The target is a general stress protein from Bacillaceae: MNIQQLQSQKDFEQALETNEQFFLLKHSLTCPISSTAKQAYERFAETTRTPTYILHVQEARDLSQQIANSHDVKHESPQILQFKDHEVVWHTSHWNITPDSLERADDQS

The starting binder is a nanobody, numbered sequentially rather than by an antibody scheme: QVQLVESGGGLVQAGGSLRLSCAASGSDEPIEYTGWYRQAPGKQRELVAAINSGDDIKYADSVKGRFTLSRDNAKNTVYLQMNSLKPEDTAVYYCNVALYDSYWGQGTQVTVSS

Computed backbone of the complex, before any changes:
């Protein structure tokens, strides 16, 4: 599956309307730890049936802050958020973003 | 504007110790993580150790047990205590600090002679 990029609140709201469940990666374009996390996310996206989204925190700062505030999840980058029925049901960050942790979160849903 | 001040590098004999520091200033945003990376000539930059805002610490396998990362939140400073240094630890060490954007120090040379 292709990872879809969110750039605006409208994009995010459409993702919520279209999907009962999805993953979102908050990705930093300048952080080496975020590059490693993105590689793990790309491998996960090749095998999951769950929709996968990405935002770039440098390009979508307002959206990133709105998501953190609206869902009471402290902003981090890299950060994975799993949404189900418009709620964050799981999140993790930094070096804890691995193929194994993503697969485990996907299996619990 | 974010400023990083790195210090503590130098020349040391194998088995010796050095302590690197990375002080960040000039930002209202909380620091998400601070990491030390190193780059030897002809090699890719690699993670040495990092600490995030929740005090979770990651070490590279090659330095585990020899290097210790610590943080002083009041000074926005992260320290890397490097003990039992080996010639293989010779590299330029870079501090990386993440807020919303990521910032790099200019690097400090660590040279370990045999």
């Amino acid at each position: 599956m292709n990872i879809q990029q969110l750039q605006s609140q409208k994009d995010f709201e459409q993702a919520l309307e279209t999907n009962e469940q999805f993953f979102l990666l908050k990705h930093s374009l300048t952080c080496p730890i975020s590059s490693t996390a993105k590689q793990a996310y790309e491998r996960f996206a090749e095998t999951t049936r769950t929709p996968t989204y990405i935002l770039h925190v440098q390009e979508a700062r307002d959206l990133s802050q709105q998501i953190a505030n609206s869902h009471d999840v402290k902003h981090e980058s890299p950060q994975i958020l799993q949404f189900k029925d418009h709620e964050v049901v799981w999140h993790t960050s930094h070096w804890n973003i691995t193929p194994d942790s993503l697969e485990r979160a996907d299996d619990q849903s | 504007q974010v400023q990083l001040v790195e210090s503590g590098g130098g020349l040391v004999q194998a088995g010796g110790s050095l302590r690197l520091s990375c002080a960040a200033s000039g930002s209202d945003e909380p620091i998400e993580y601070t990491g030390w990376y190193r780059q030897a000539p002809g090699k890719q930059r690699e993670l040495v150790a990092a600490i995030n805002s929740g005090d979770d610490i990651k070490y590279a396998d090659s330095v585990k047990g020899r290097f210790t990362l610590s943080r002083d939140n009041a000074k926005n400073t992260v320290y890397l205590q490097m003990n039992s240094l080996k010639p293989e630890d010779t590299a330029v060490y870079y501090c990386n600090v993440a807020l919303y954007d990521s910032y790099w120090g200019q690097g400090t040379q660590v040279t370990v002679s045999s």

The site is mostly loops. The binder's CDR2 meets target K74 and H94 to N96, while CDR1 reaches target C31, I33, R61 and H75 to S77. CDR3 lies against target T30 and C31 and a patch between V57, H75 and the helix bearing R61 and S64. Framework residues cover target P32.

All structures and outcomes here are computed, with nothing measured in a lab. Each candidate is built on the baseline, the best design so far, and compared with it.

## Candidate 1: D56S

Binder D56, in CDR2, rests on target W95 and hydrogen-bonds to W95 and N96. Calculations indicate that D56S is neutral toward complex formation, so the baseline stands. Serine keeps the W95 interactions, suggesting that the lost bond to N96 is dispensable.

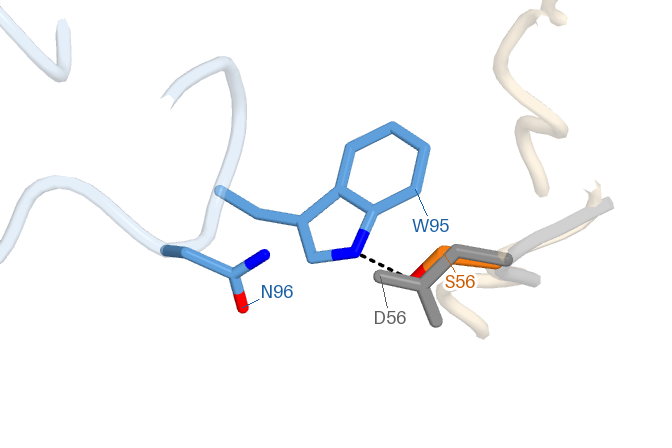
D56S beside target W95 and N96, with the old side chain gray, the new one orange and target residues blue. Throughout, dashed lines are the polar contacts of just the one model drawn; some don't hold up in repeat predictions, and the text doesn't count them.

## Candidate 2: Y33E and Y100F

Binder Y33, in CDR1, sits against target C31 and I33. Binder Y100, in CDR3, contacts target V57, R61 and H75 and hydrogen-bonds to S64. With both mutations, the binder is predicted to fall far short of the baseline. Its placement is too uncertain to read contacts. A charge beside nonpolar residues may be costly, but either mutation could be responsible.

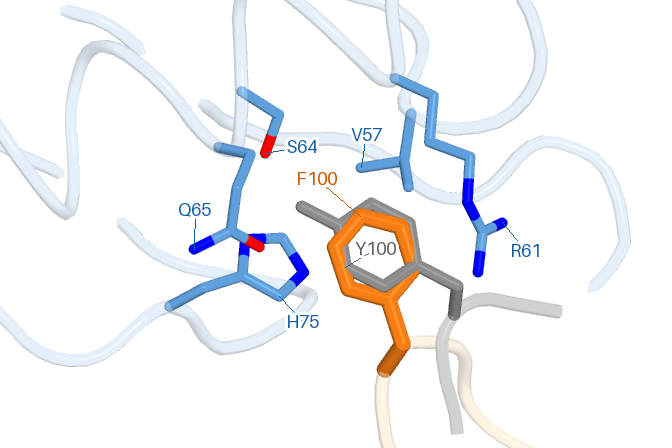
Y100F with target V57, R61, S64 and H75.

## Candidate 3: E29Q and Y100H

Binder E29, in CDR1, forms a salt bridge with target R61, which binder Y100 also touches. This variant's predicted engagement remains steady, and neither mutation is kept. Q29 finds no lasting partner and H100 only grazes the patch, so the original contacts may contribute little.

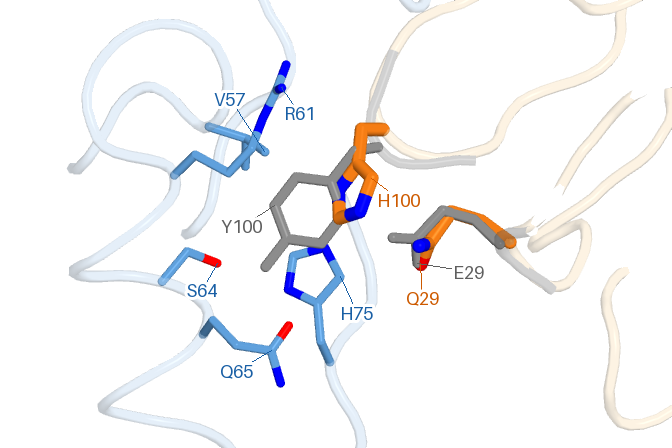
Y100H and E29Q with target V57, R61, S64 and H75.

## Candidate 4: N52M

Binder N52, in CDR2, hydrogen-bonds to target H94 and leans on W95. After N52M, the binder is expected to bind more loosely, and the mutation is dropped. No reliable arrangement emerges, but methionine probably cannot replace the amide's hydrogen bond.

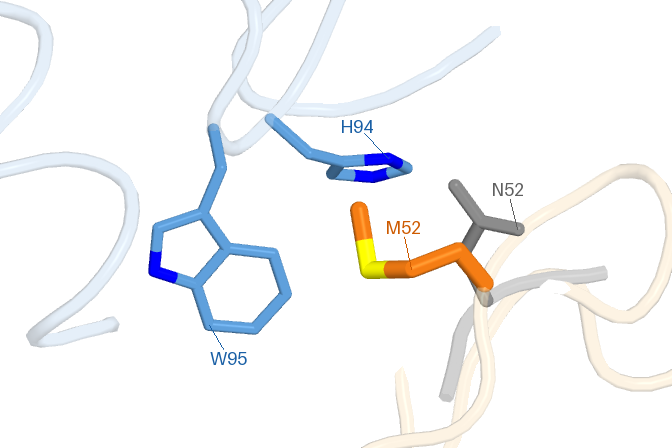
N52M with target H94 and W95.

## Candidate 5: I57Y

Binder I57, in CDR2, only brushes target W95. The calculations find I57Y neutral, leaving the baseline unchanged. Tyrosine is just as peripheral, so its extra bulk apparently goes unused.

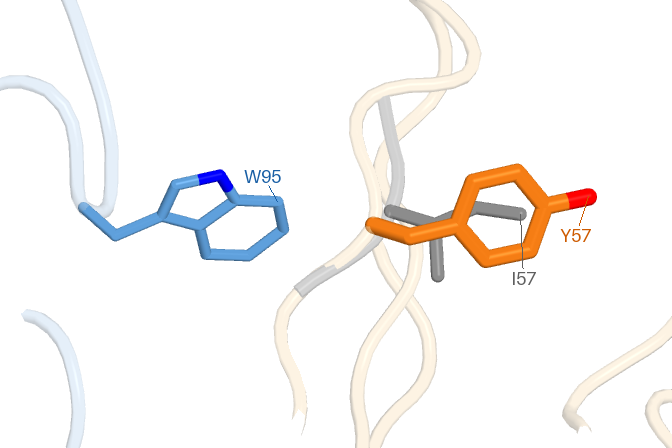
I57Y with target W95.

## Candidate 6: N52L

Leucine is close in size to binder N52, the partner of target H94 and W95. Carrying N52L, the binder underperforms the baseline in predicted binding. The complex is poorly defined, but a second loss with a nonpolar replacement suggests that polarity matters here.

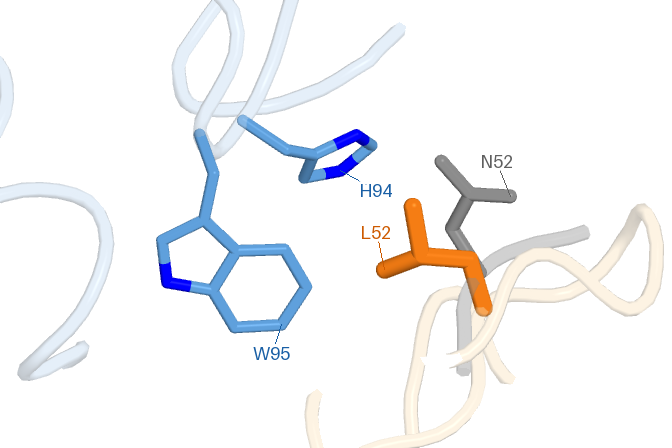
N52L with target H94 and W95.

## Candidate 7: Y33G

This mutation removes the binder ring that covers target C31 and I33. The variant's modelled engagement fades, so Y33 stays. There is no dependable structure to inspect, though glycine plausibly leaves a gap and loosens CDR1.

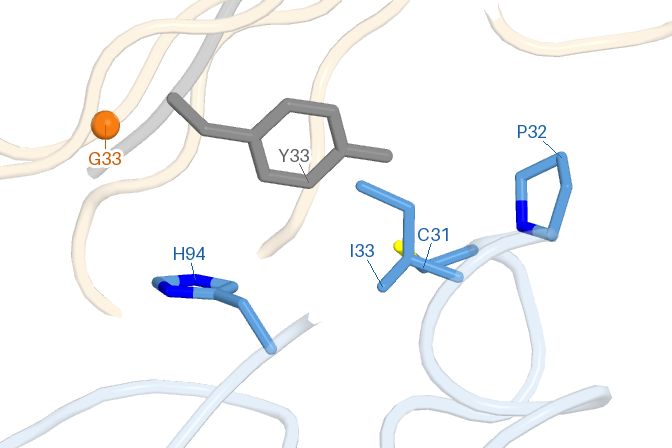
Y33G with target C31, P32, I33 and H94.

## Candidate 8: E29Q

Now on its own, E29Q removes the binder charge paired with target R61. The binder is expected to bind as before, and the baseline holds. The salt bridge disappears, as does the bond from binder Y100 to target S64. Neither seems essential, perhaps because water competes for these polar groups.

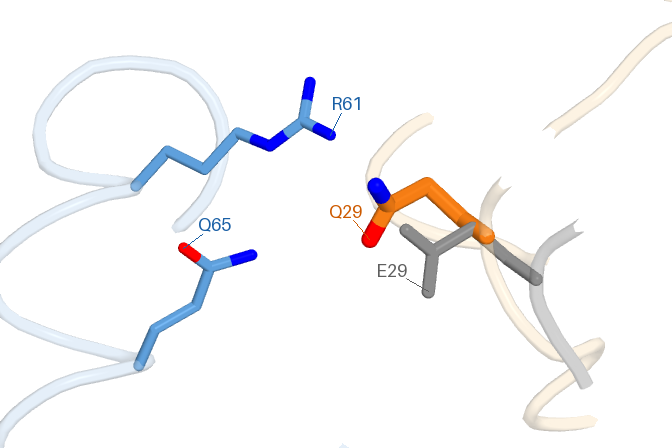
E29Q with target R61 and Q65.

## Candidate 9: Y100W

Binder Y100 lies against target V57, R61 and H75 and bonds to S64. Calculations indicate that Y100W favors complex formation, making this the new baseline.

Tryptophan keeps that packing and extends it to target S64 and Q65. The S64 hydrogen bond goes, but the W100 backbone bonds to target Q58, and binder N52 settles against target H94. The larger ring probably covers this patch more fully, outweighing the loss of a hydroxyl.

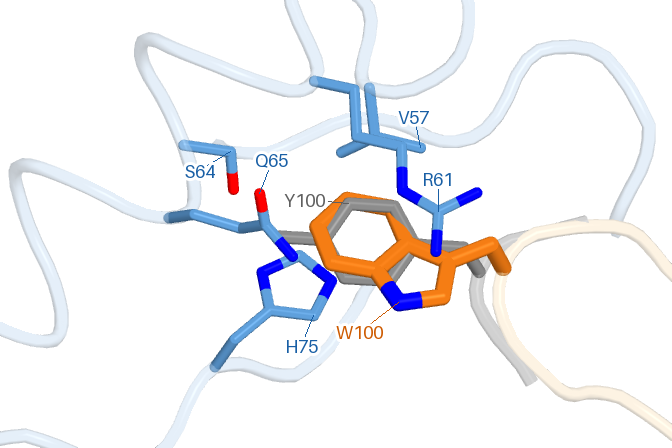
Y100W with target V57, R61, S64, Q65 and H75.

## Candidate 10: Y33F and W100F

Binder Y33 touches target C31 and I33, while binder W100 spans the patch from target V57 to H75. With phenylalanine at both positions, the binder is predicted to trail the baseline. F33 loses target C31, and F100 loses target S64, Q65 and H75. Reduced coverage is a likely cause, although the two effects cannot be separated.

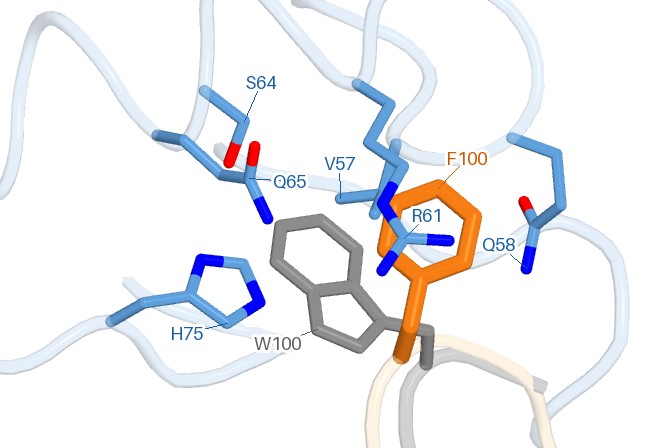
W100F with target V57, Q58, R61, S64, Q65 and H75.

## Candidate 11: N52L and W100F

Binder N52 engages target H94 and W95, and binder W100 lies along the target's R61 helix. This variant's computed engagement drops sharply, and it is set aside. Its geometry is uncertain. N52L was already unfavorable alone, and the smaller ring may compound that loss.

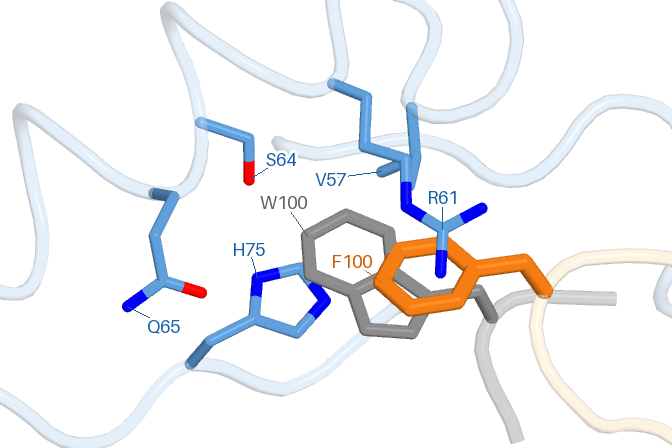
W100F with target V57, R61, S64, Q65 and H75.

## Candidate 12: E32D

In this baseline, binder E32 of CDR1 contacts target E76 and hydrogen-bonds to H94 and the S77 backbone. After E32D, the binder is expected to bind tighter, and the mutation is carried forward.

Aspartate keeps both bonds, and binder Y33 gains contact with target H94. The shorter side chain may let the loop sit more snugly, despite a like charge close to target E76.

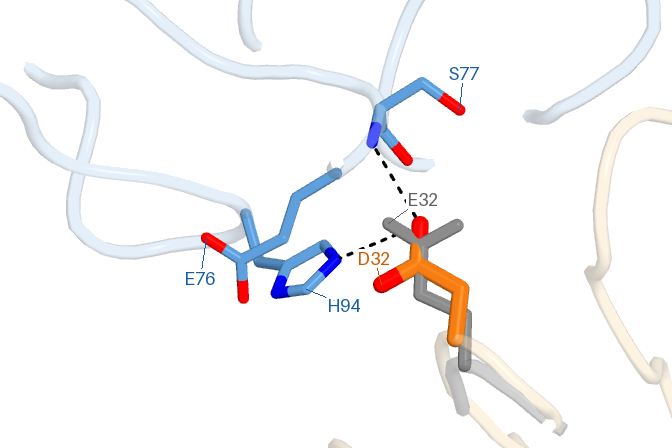
E32D with target E76, S77 and H94.

## Candidate 13: Y33I and K58I

Binder Y33 now touches target C31, I33 and H94, and binder K58, in CDR2, rests on target W95. Calculations indicate that the pair favors complex formation, so both join the baseline.

Binder I33 retains target I33 and H94, and binder I58 stays on W95. Binder L47, N96 and A98 gain contact with target I33, P32 and C31, respectively. Compact nonpolar side chains may allow a closer fit, but neither mutation can be credited alone.

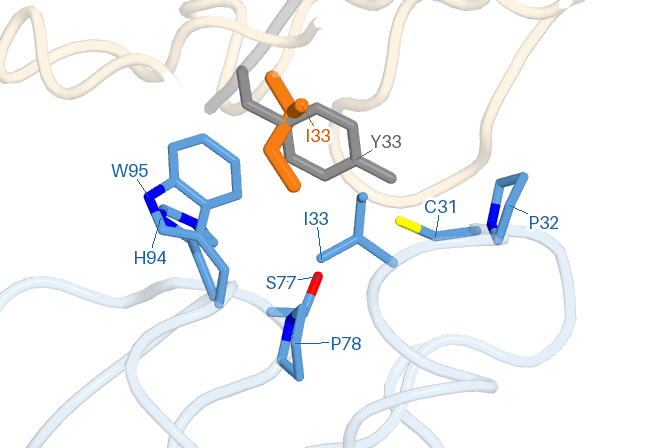
Y33I with target C31, P32, I33 and H94.

## Candidate 14: I51W

Binder I51, in CDR2, scarcely reaches target W95. With I51W, the binder falls far below the baseline in predicted binding. No trustworthy contacts are available to explain this. The position usually faces a nanobody's core, where tryptophan could distort the loop.

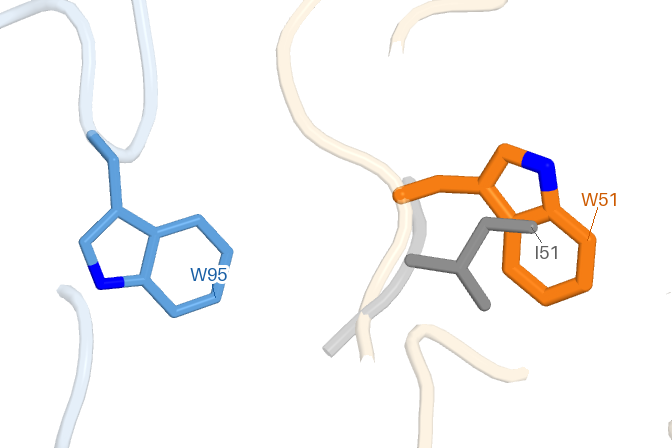
I51W with target W95.

## Candidate 15: D32R and S102Y

Binder D32 bonds to target S77 and H94, while binder S102, in CDR3, bonds to target T30 and touches C31. The variant's predicted engagement weakens greatly, and both mutations are discarded.

R32 shifts to target H75, and Y102 trades T30 for target S28 and S77. The contacts recently gained by binder L47, N96 and A98 vanish, suggesting that one or both larger side chains push the surfaces apart.

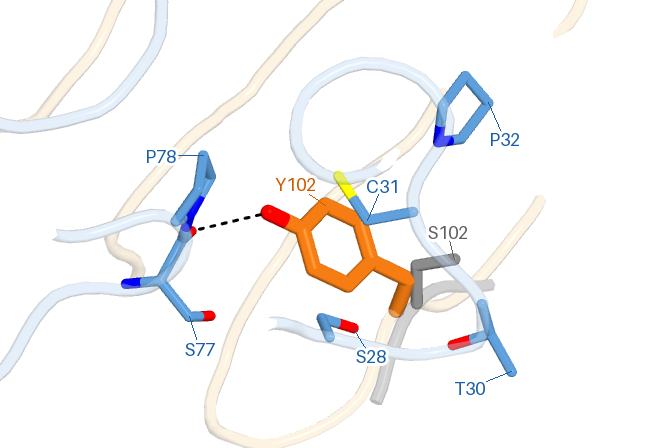
S102Y with target S28, T30, C31 and S77.

## Candidate 16: D32S

Binder D32 makes its bonds to target S77 and H94 beside the negative charge of E76. After D32S, binding is expected to loosen, so aspartate stays. Serine bonds to target E76 and H94 but not the S77 backbone, and binder S53 loses its bond to target K74. Those losses apparently cost more than relieving the repulsion gains.

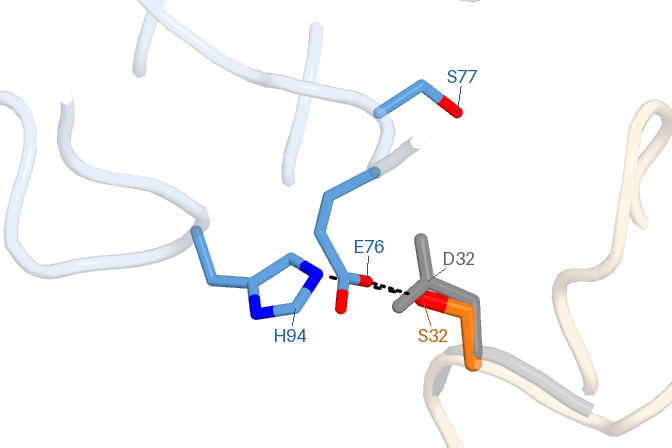
D32S with target E76, S77 and H94.

## Candidate 17: I58Y and A98H

Binder I58 lies on target W95, and binder A98, in CDR3, touches target C31. The calculations favor complex formation with this pair, which becomes the baseline.

Y58 remains on W95, while H98 keeps C31 and adds packing and a hydrogen bond with target S28. Binder D101 switches its bond from target Q58 to T30, and binder N96 leaves target P32. The gain may reflect the new polar contacts, aromatic packing on W95, or both.

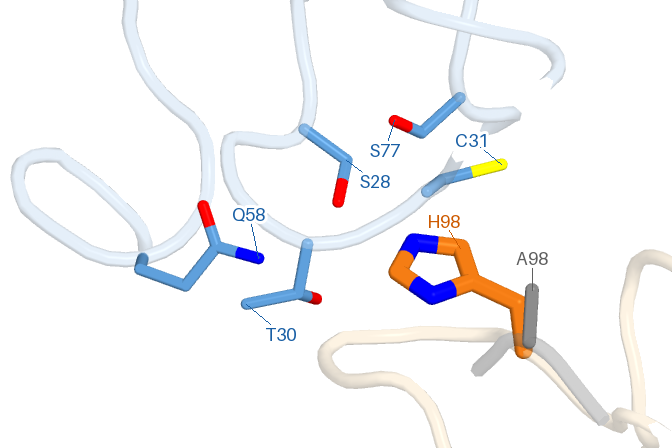
A98H with target S28, T30, C31 and Q58.

## The resulting design

The best design overall carries E32D, Y33I, K58Y, A98H and Y100W, and its predicted binding is far better than the start's: QVQLVESGGGLVQAGGSLRLSCAASGSDEPIDITGWYRQAPGKQRELVAAINSGDDIYYADSVKGRFTLSRDNAKNTVYLQMNSLKPEDTAVYYCNVHLWDSYWGQGTQVTVSS

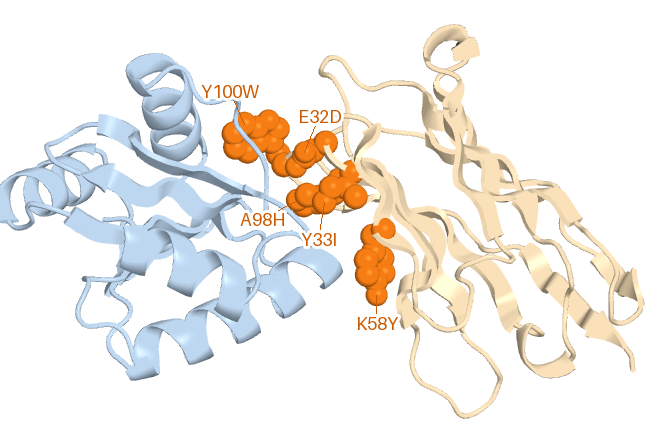
The final complex, with the target pale blue, the binder pale orange and the mutated side chains as orange spheres.

Against this target, the predictions favor a broad aromatic ring at binder position 100, where tryptophan covers the R61 helix and nearby loops. They also favor short hydrogen-bonding side chains: aspartate at 32 for target S77 and H94, and asparagine at 52 for H94. With support only from paired mutations, they favor isoleucine at 33 against target I33, tyrosine at 58 against W95, and histidine at 98 beside S28.

Binder positions 29, 56 and 57 tolerate the changes tried, without benefit. The predictions argue against nonpolar replacements at 52, glycine at 33, serine at 32 and tryptophan at 51, as well as the pairs containing phenylalanine at 100 and added bulk at 32 and 102 together.